# Mutating a minibinder against a phage ABA sandwich protein

Our target is a phage ABA sandwich domain-containing protein from a viral metagenome.

Target sequence: MTEIEIDRKMAEKVMGWTVAANVYDEGGSGLWLYNGKLSGETVVKKFADFKPSINITHTFEVVKKMREKGFFLILNDTGCQYRCAFSSHENKAWEIFINKPPNDLYVWEATPQLAICLAALEAVK

Starting binder sequence: MSEREVLLRYLKLIIKYEGAGVPEDVDWRELRERVERGEELSEEEKERVREAAVEAAFEEEEEAAQ

Folding the sequences together gives this model.
Amino acid sequence: MTEIEIDRKMAEKVMGWTVAANVYDEGGSGLWLYNGKLSGETVVKKFADFKPSINITHTFEVVKKMREKGFFLILNDTGCQYRCAFSSHENKAWEIFINKPPNDLYVWEATPQLAICLAALEAVK
Amino acid sequence: MSEREVLLRYLKLIIKYEGAGVPEDVDWRELRERVERGEELSEEEKERVREAAVEAAFEEEEEAAQ
């Protein structure tokens, strides 16, 4: 999965935005993020300005949205890779095992941005 | 902007990049004519138009980056 594909999935599946071609600005082009369906939607920003796969500030917009959905970030730097999972409020075992959830709940990636994005995508499936 | 106006602008972009990353298995010009006549597209058809316009917009951006 490419960084652009991850960024699109974060916008659509986590943030709840629609990625669409720009048809609202005269002479404008490119891809934009809309809050809503085809008509009546509110423009959020350009798609190019939302890169949670590589920009940690944008990655934490995803984290904030996941928290609004009831998911808590678990992120560890293990030295070689980052591992990440999102835990829901209904997972009472998480409160007991804050720093040692089962390894098979984690996504493992070279960067925290990738680990967070892919873990968020897994959680919202 | 009305939903019909949005769809027509999407179809304009789609037709511009037809065959360059946009699927050719849909008769986009016929679909544009249906919308121009005031025909209400199904929700599936609307989503397909939106997705094709996204593909066309990616092609437009790649072209501009060269």

All structures and outcomes here are computed predictions, untested by experiment.

## Leu13 to Lys

If we mutate the binder's Leu13 to Lys, predicted binding holds about steady. This leucine, in helix 1, only grazes target Ala21. Lysine rests against that alanine more fully, presumably through its hydrocarbon stem, but to no evident benefit. The starting design remains our baseline.

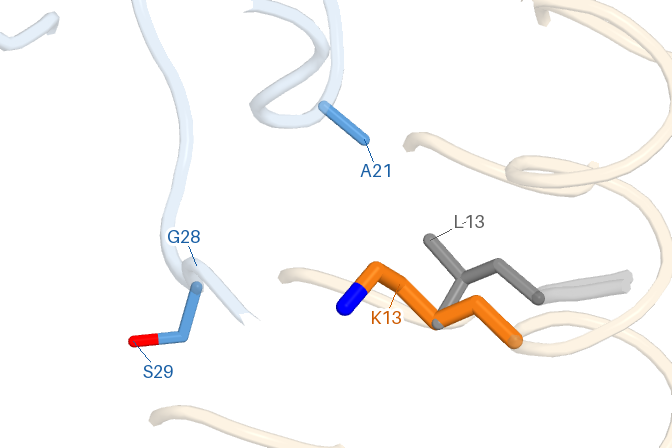
Binder Leu13 (gray) to Lys (orange), with target Ala21, Gly28 and Ser29 in blue. Throughout, dashed lines are the polar contacts of just the one model drawn; only those that persist from model to model count as bonds in the text.

## Glu55 to Ala

The binder's Glu55 is changed to Ala, and what follows is enhanced predicted binding. The glutamate, in helix 3, brushes target Arg8, while alanine has no lasting partner. Elsewhere, binder Tyr10 gains a hydrogen bond to the backbone of target Ala21, and binder Met1 leaves target Tyr24. The benefit may be indirect, since alanine favors helices. This mutant becomes the baseline.

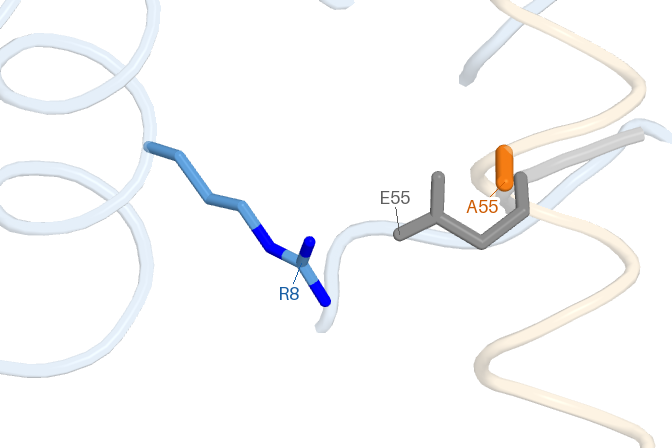
Binder Glu55 to Ala, with target Arg8.

## Leu13 to Lys, with Ala55 present

For Leu13 to Lys on the new baseline, the computed call is no real difference. Lysine again lies against target Ala21 and now hydrogen-bonds to the backbone of target Gly28. Binder Arg9 gains a salt bridge to target Glu26, while binder Ala57 loses contact with target Gly30. These shifts may offset one another, and we keep Leu13.

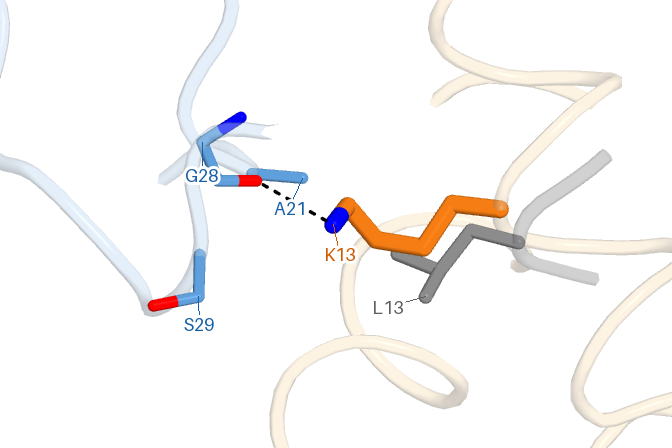
Binder Leu13 to Lys, with target Ala21, Gly28 and Ser29.

## Arg9 to Tyr

If we mutate Arg9 to Tyr, we see far looser predicted binding. In the baseline, this helix 1 arginine only skims target Asn22 and Val23, yet the mutant cannot be placed reliably on the target. Such light contacts do not explain so large a loss. Arg9 stays.

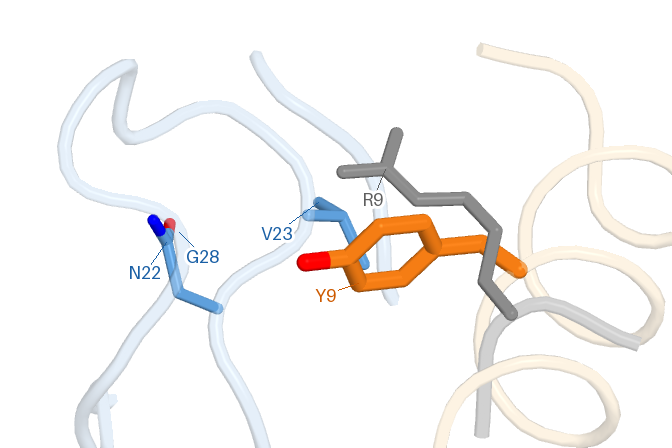
Binder Arg9 to Tyr, with target Asn22, Val23 and Gly28.

## Tyr10 to Val and Phe58 to Tyr

We change Tyr10 to Val and Phe58 to Tyr, and modelled binding is severely impaired. Binder Tyr10 normally lies against target Ala21 and Val23 and hydrogen-bonds to the Ala21 backbone. Binder Phe58, in helix 3, meets target Ile4, Leu31 and Phe47, a hydrophobic patch where a hydroxyl could be costly. The mutant has no dependable bound structure, and it cannot tell us which mutation is responsible. We keep neither.

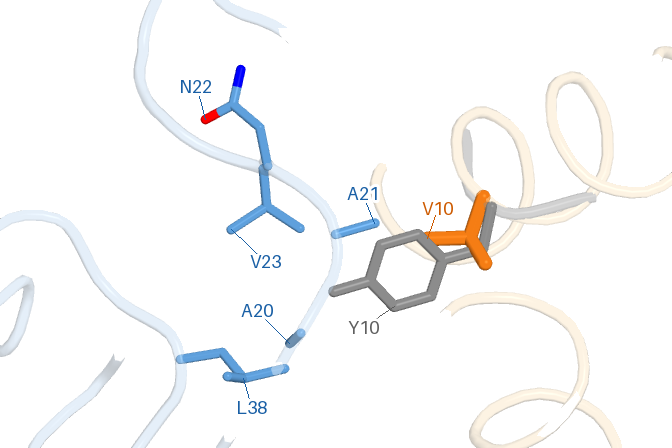
Binder Tyr10 to Val, overlaid on the baseline pose, with target Ala21, Val23 and Leu38.

## Tyr10 to Val

For Tyr10 to Val alone, the predicted verdict is far worse. This mutation is enough to leave the binding arrangement uncertain. Valine is short and branches at its beta carbon, so it may suit helix 1 poorly and struggle to reach target Val23 as tyrosine does. The baseline stands.

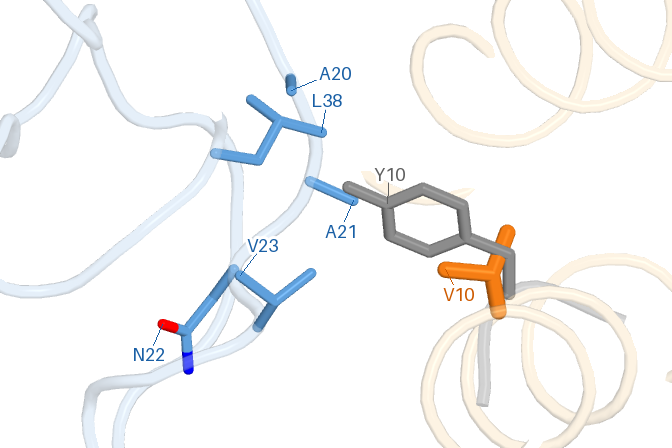
Binder Tyr10 to Val, overlaid on the baseline pose, with target Ala21, Asn22 and Val23.

## Arg9 to Leu, Tyr10 to Val and Val54 to Gln

If we introduce Arg9 to Leu, Tyr10 to Val and Val54 to Gln, we can expect much looser binding. No convincing complex emerges. Binder Val54, in helix 3, sits against target Leu31, an unlikely partner for a polar amide, and leucine removes the charge at binder position 9. However, Val10 could account for the loss by itself. All three are discarded.

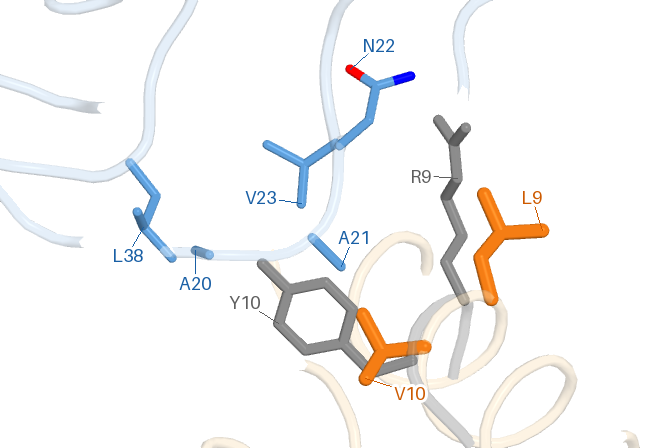
Binder Tyr10 to Val and Arg9 to Leu, overlaid on the baseline pose, with target Ala21, Asn22 and Val23.

## Ala53 to Ile

The binder's Ala53 is changed to Ile, and a large impairment of predicted binding follows. This helix 3 alanine lightly touches target Ala21, whereas the mutant finds no well-defined position on the target. A bulky, branched side chain probably lacks room here. We retain Ala53.

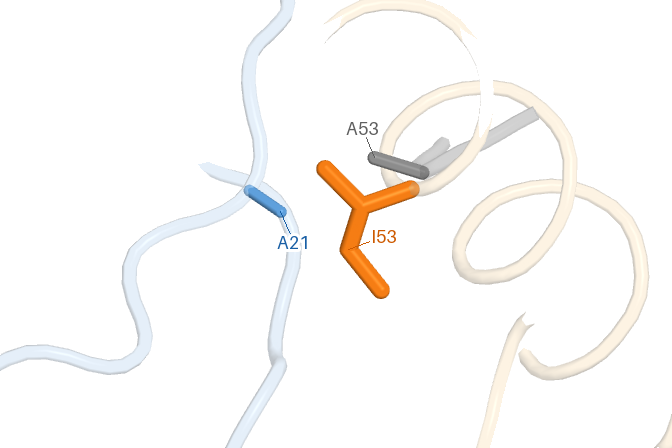
Binder Ala53 to Ile, with target Ala21.

## Met1 to Leu and Arg50 to Tyr

For Met1 to Leu with Arg50 to Tyr, the computed call is better. At the binder's N-terminus, methionine only grazes target Val23, while leucine settles against it. At position 50 in helix 3, neither the baseline's arginine nor the new tyrosine holds a consistent target contact. The hydrophobic contact at Leu1 is a plausible cause, but neither mutation is tested alone. Both enter the baseline.

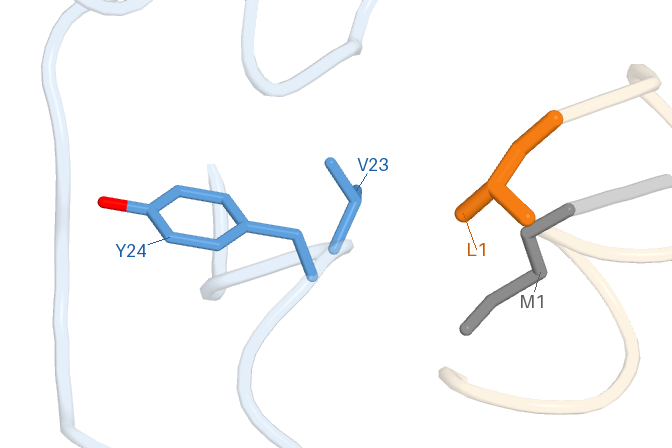
Binder Met1 to Leu, with target Val23 and Tyr24.

## Tyr10 to Leu, Leu13 to Lys and Ala20 to Arg

If we mutate the binder's Tyr10 to Leu, Leu13 to Lys and Ala20 to Arg, predicted binding loosens. Leu10 still meets target Val23 but loses tyrosine's backbone hydrogen bond and its contacts with target Ala21 and Leu38. Lys13 hydrogen-bonds to the backbone of target Gly28, while binder position 20, in a loop, has no regular partner before or after.

Binder Leu1 also lets go of target Val23, and binder Ala57 of target Gly30. Thinner packing overall may explain the decline. The baseline is unchanged.

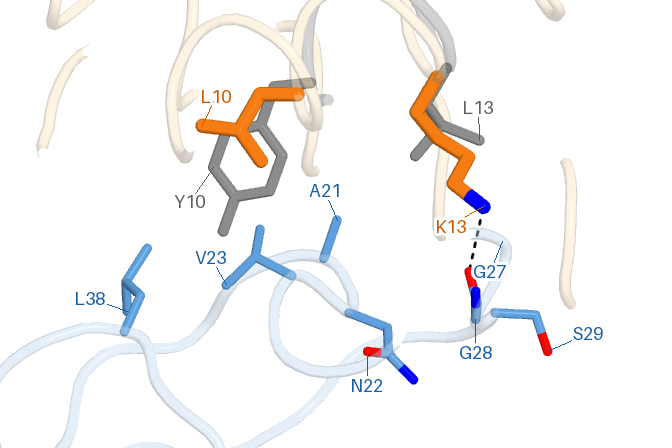
Binder Tyr10 to Leu and Leu13 to Lys, with target Ala21, Val23, Gly28 and Leu38.

## Val54 to Thr, Phe58 to Lys and Glu60 to Asp

We change Val54 to Thr, Phe58 to Lys and Glu60 to Asp, and computed binding suffers badly. With the complex now uncertain, we reason from the old contacts. Threonine would bring a hydroxyl to target Leu31, and lysine a charge to the hydrophobic patch around it. Binder Glu60 touches target Ser29 and hydrogen-bonds to the backbone of target Gly30, which the shorter aspartate may not reach. Any of these could contribute, and none is kept.

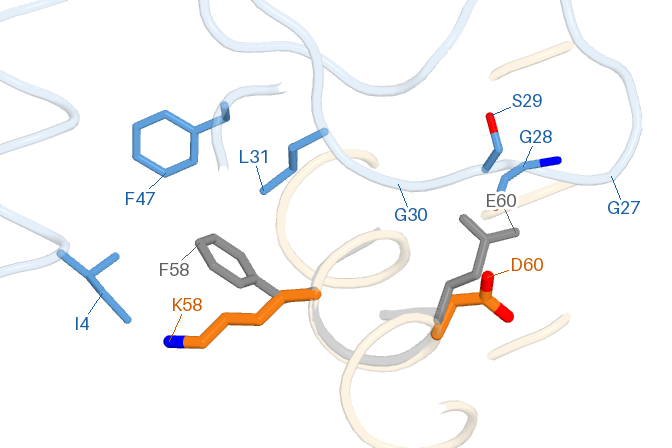
Binder Glu60 to Asp and Phe58 to Lys, overlaid on the baseline pose, with target Ile4, Gly30, Leu31 and Phe47.

## Leu13 to Asn and Glu60 to Ser

For Leu13 to Asn with Glu60 to Ser, the prediction is far worse. The mutant has no trustworthy placement. Leu13 offers only a glancing contact with target Ala21, but serine is probably too short to replace Glu60 at target Ser29 and Gly30. Both new residues also favor helices less, so either may be at fault. We drop both.

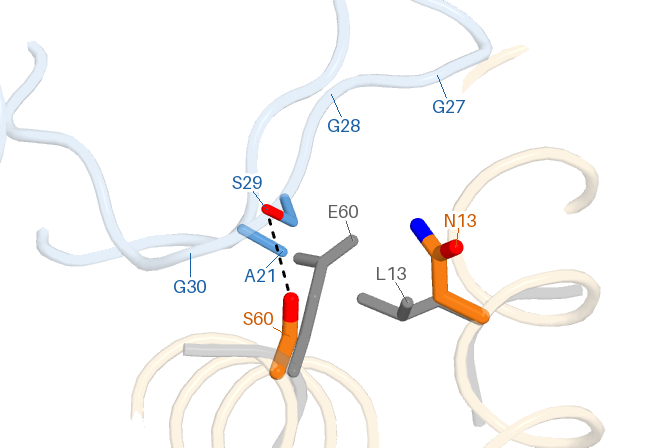
Binder Glu60 to Ser and Leu13 to Asn, with target Ala21, Ser29 and Gly30.

## Tyr10 to Gln, Leu13 to Lys and Phe58 to Leu

If we introduce Tyr10 to Gln, Leu13 to Lys and Phe58 to Leu, we see far tighter predicted binding. Gln10 keeps only target Val23 among tyrosine's partners. Lys13 lightly touches target Ala21, Asn22, Val23, Gly28 and Ser29. Leu58 holds target Ile4 and Leu31 but gives up Phe47.

Elsewhere, binder Val6 now meets target Tyr24, although binder Leu1 loses target Val23. Binder Tyr50 rests on target Ala20 and hydrogen-bonds to the backbone of target Val19. Replacing two aromatic rings with smaller groups may let the helices seat differently, but no single mutation can take the credit. All three join the baseline.

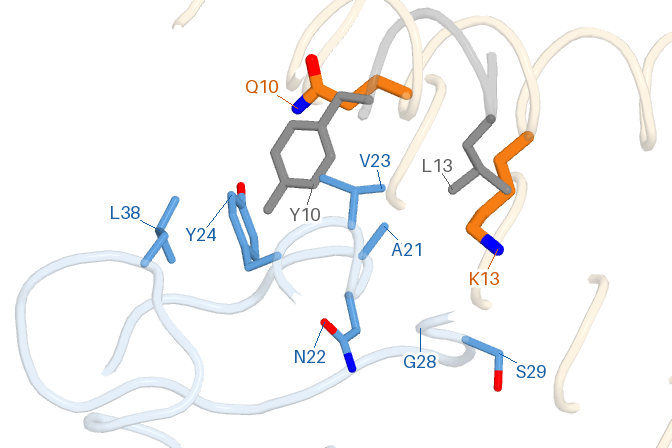
Binder Tyr10 to Gln and Leu13 to Lys, with target Ala21, Val23, Tyr24 and Gly28.

## Glu51 to Gln, Glu60 to Leu and Glu61 to Arg

The binder receives Glu51 to Gln, Glu60 to Leu and Glu61 to Arg, and what follows is a steep fall in predicted binding. In the baseline's helix 3, Glu51 forms a salt bridge with target Arg8, while Glu60 and Glu61 hydrogen-bond to the target backbone at Gly30 and Leu31, respectively. Removing these carboxylates together plausibly explains why no reliable complex appears, though we cannot separate their roles. The glutamates stay.

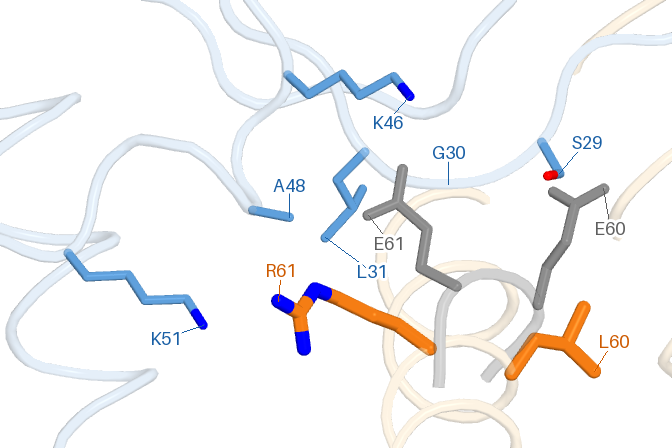
Binder Glu61 to Arg and Glu60 to Leu, with target Ser29, Gly30, Leu31 and Lys46.

## Ala57 to Asn and Glu60 to Gln

For Ala57 to Asn with Glu60 to Gln, the modelled verdict is far worse. How this mutant would sit is unclear. Binder Ala57 nestles among target Ala21, Gly30 and Leu31, where asparagine may be too large and polar. Glutamine keeps Glu60's length but lacks its charge, possibly weakening the hydrogen bond to target Gly30. Neither is carried forward.

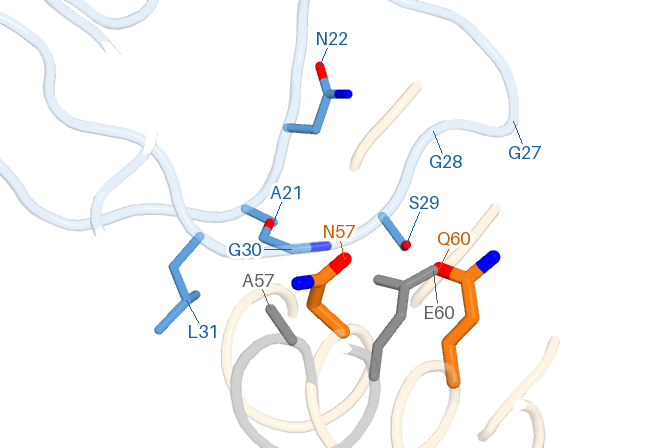
Binder Ala57 to Asn and Glu60 to Gln, with target Ala21, Ser29, Gly30 and Leu31.

## Val6 to Ala

If we mutate Val6 to Ala, predicted binding becomes much looser. This helix 1 valine leans on target Tyr24, and trimming it leaves no clear binding mode. Alanine's methyl group probably offers too little surface to the aromatic ring. We keep Val6.

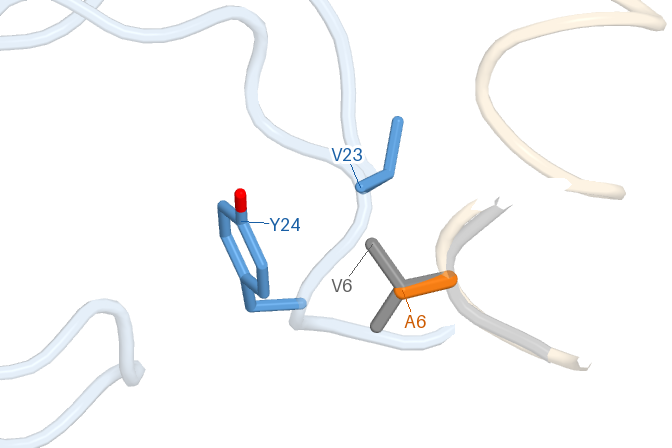
Binder Val6 to Ala, overlaid on the baseline pose, with target Val23 and Tyr24.

## Gln10 to Ile

The binder's Gln10 is changed to Ile, and expected binding is greatly impaired. Glutamine lies against target Val23, but the more hydrophobic isoleucine yields no credible complex. Isoleucine shares valine's beta branch, suggesting that shape near the backbone matters more here than hydrophobicity. Gln10 remains.

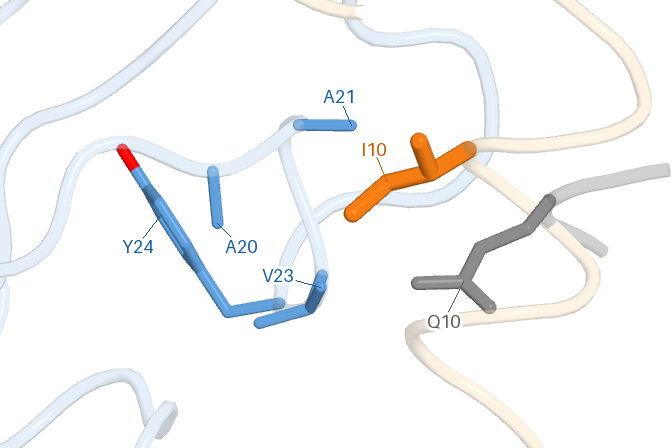
Binder Gln10 to Ile, with target Ala20, Ala21, Val23 and Tyr24.

## What this target wants from a binder

The best design combines Met1 to Leu, Tyr10 to Gln, Leu13 to Lys, Arg50 to Tyr, Glu55 to Ala and Phe58 to Leu. It is predicted to bind far better than the start, with a confidently modelled interface.

Final sequence: LSEREVLLRQLKKIIKYEGAGVPEDVDWRELRERVERGEELSEEEKERVYEAAVAAALEEEEEAAQ

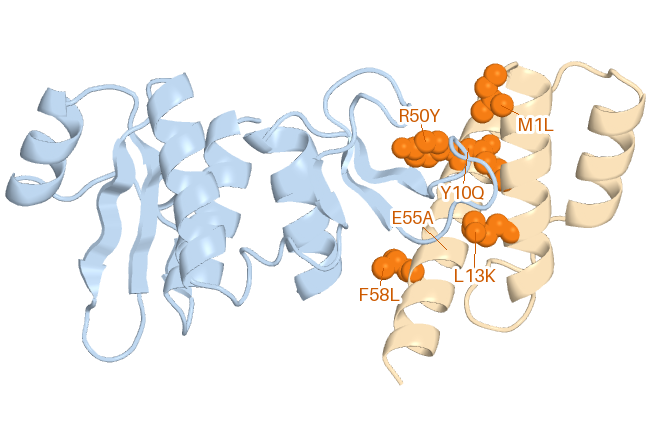
The final complex, with the target pale blue, the binder pale orange and side chains that differ from the start as orange spheres.

Around binder helix 1, the predictions favor hydrophobic Leu1 and Val6 against target Tyr24, and long Arg9 and Gln10 against target Val23. Arg9 also hydrogen-bonds to that valine's backbone and pairs with target Glu26.

Along binder helix 3, they favor nonpolar Val54, Ala57 and Leu58 around target Leu31, with small alanines at 53 and 55. Polar contacts flank this core: Tyr50 reaches the target backbone at Val19, Glu51 pairs with target Arg8, and Glu60 and Glu61 meet the target backbone at Gly30 and Leu31.

In the binder, the predictions disfavor shrinking Val6, tyrosine at 9, beta branching at 10 and bulk at 53. Combined mutants also argue, less conclusively, against polar residues at 54, 57 and 58 and against replacing the interface glutamates.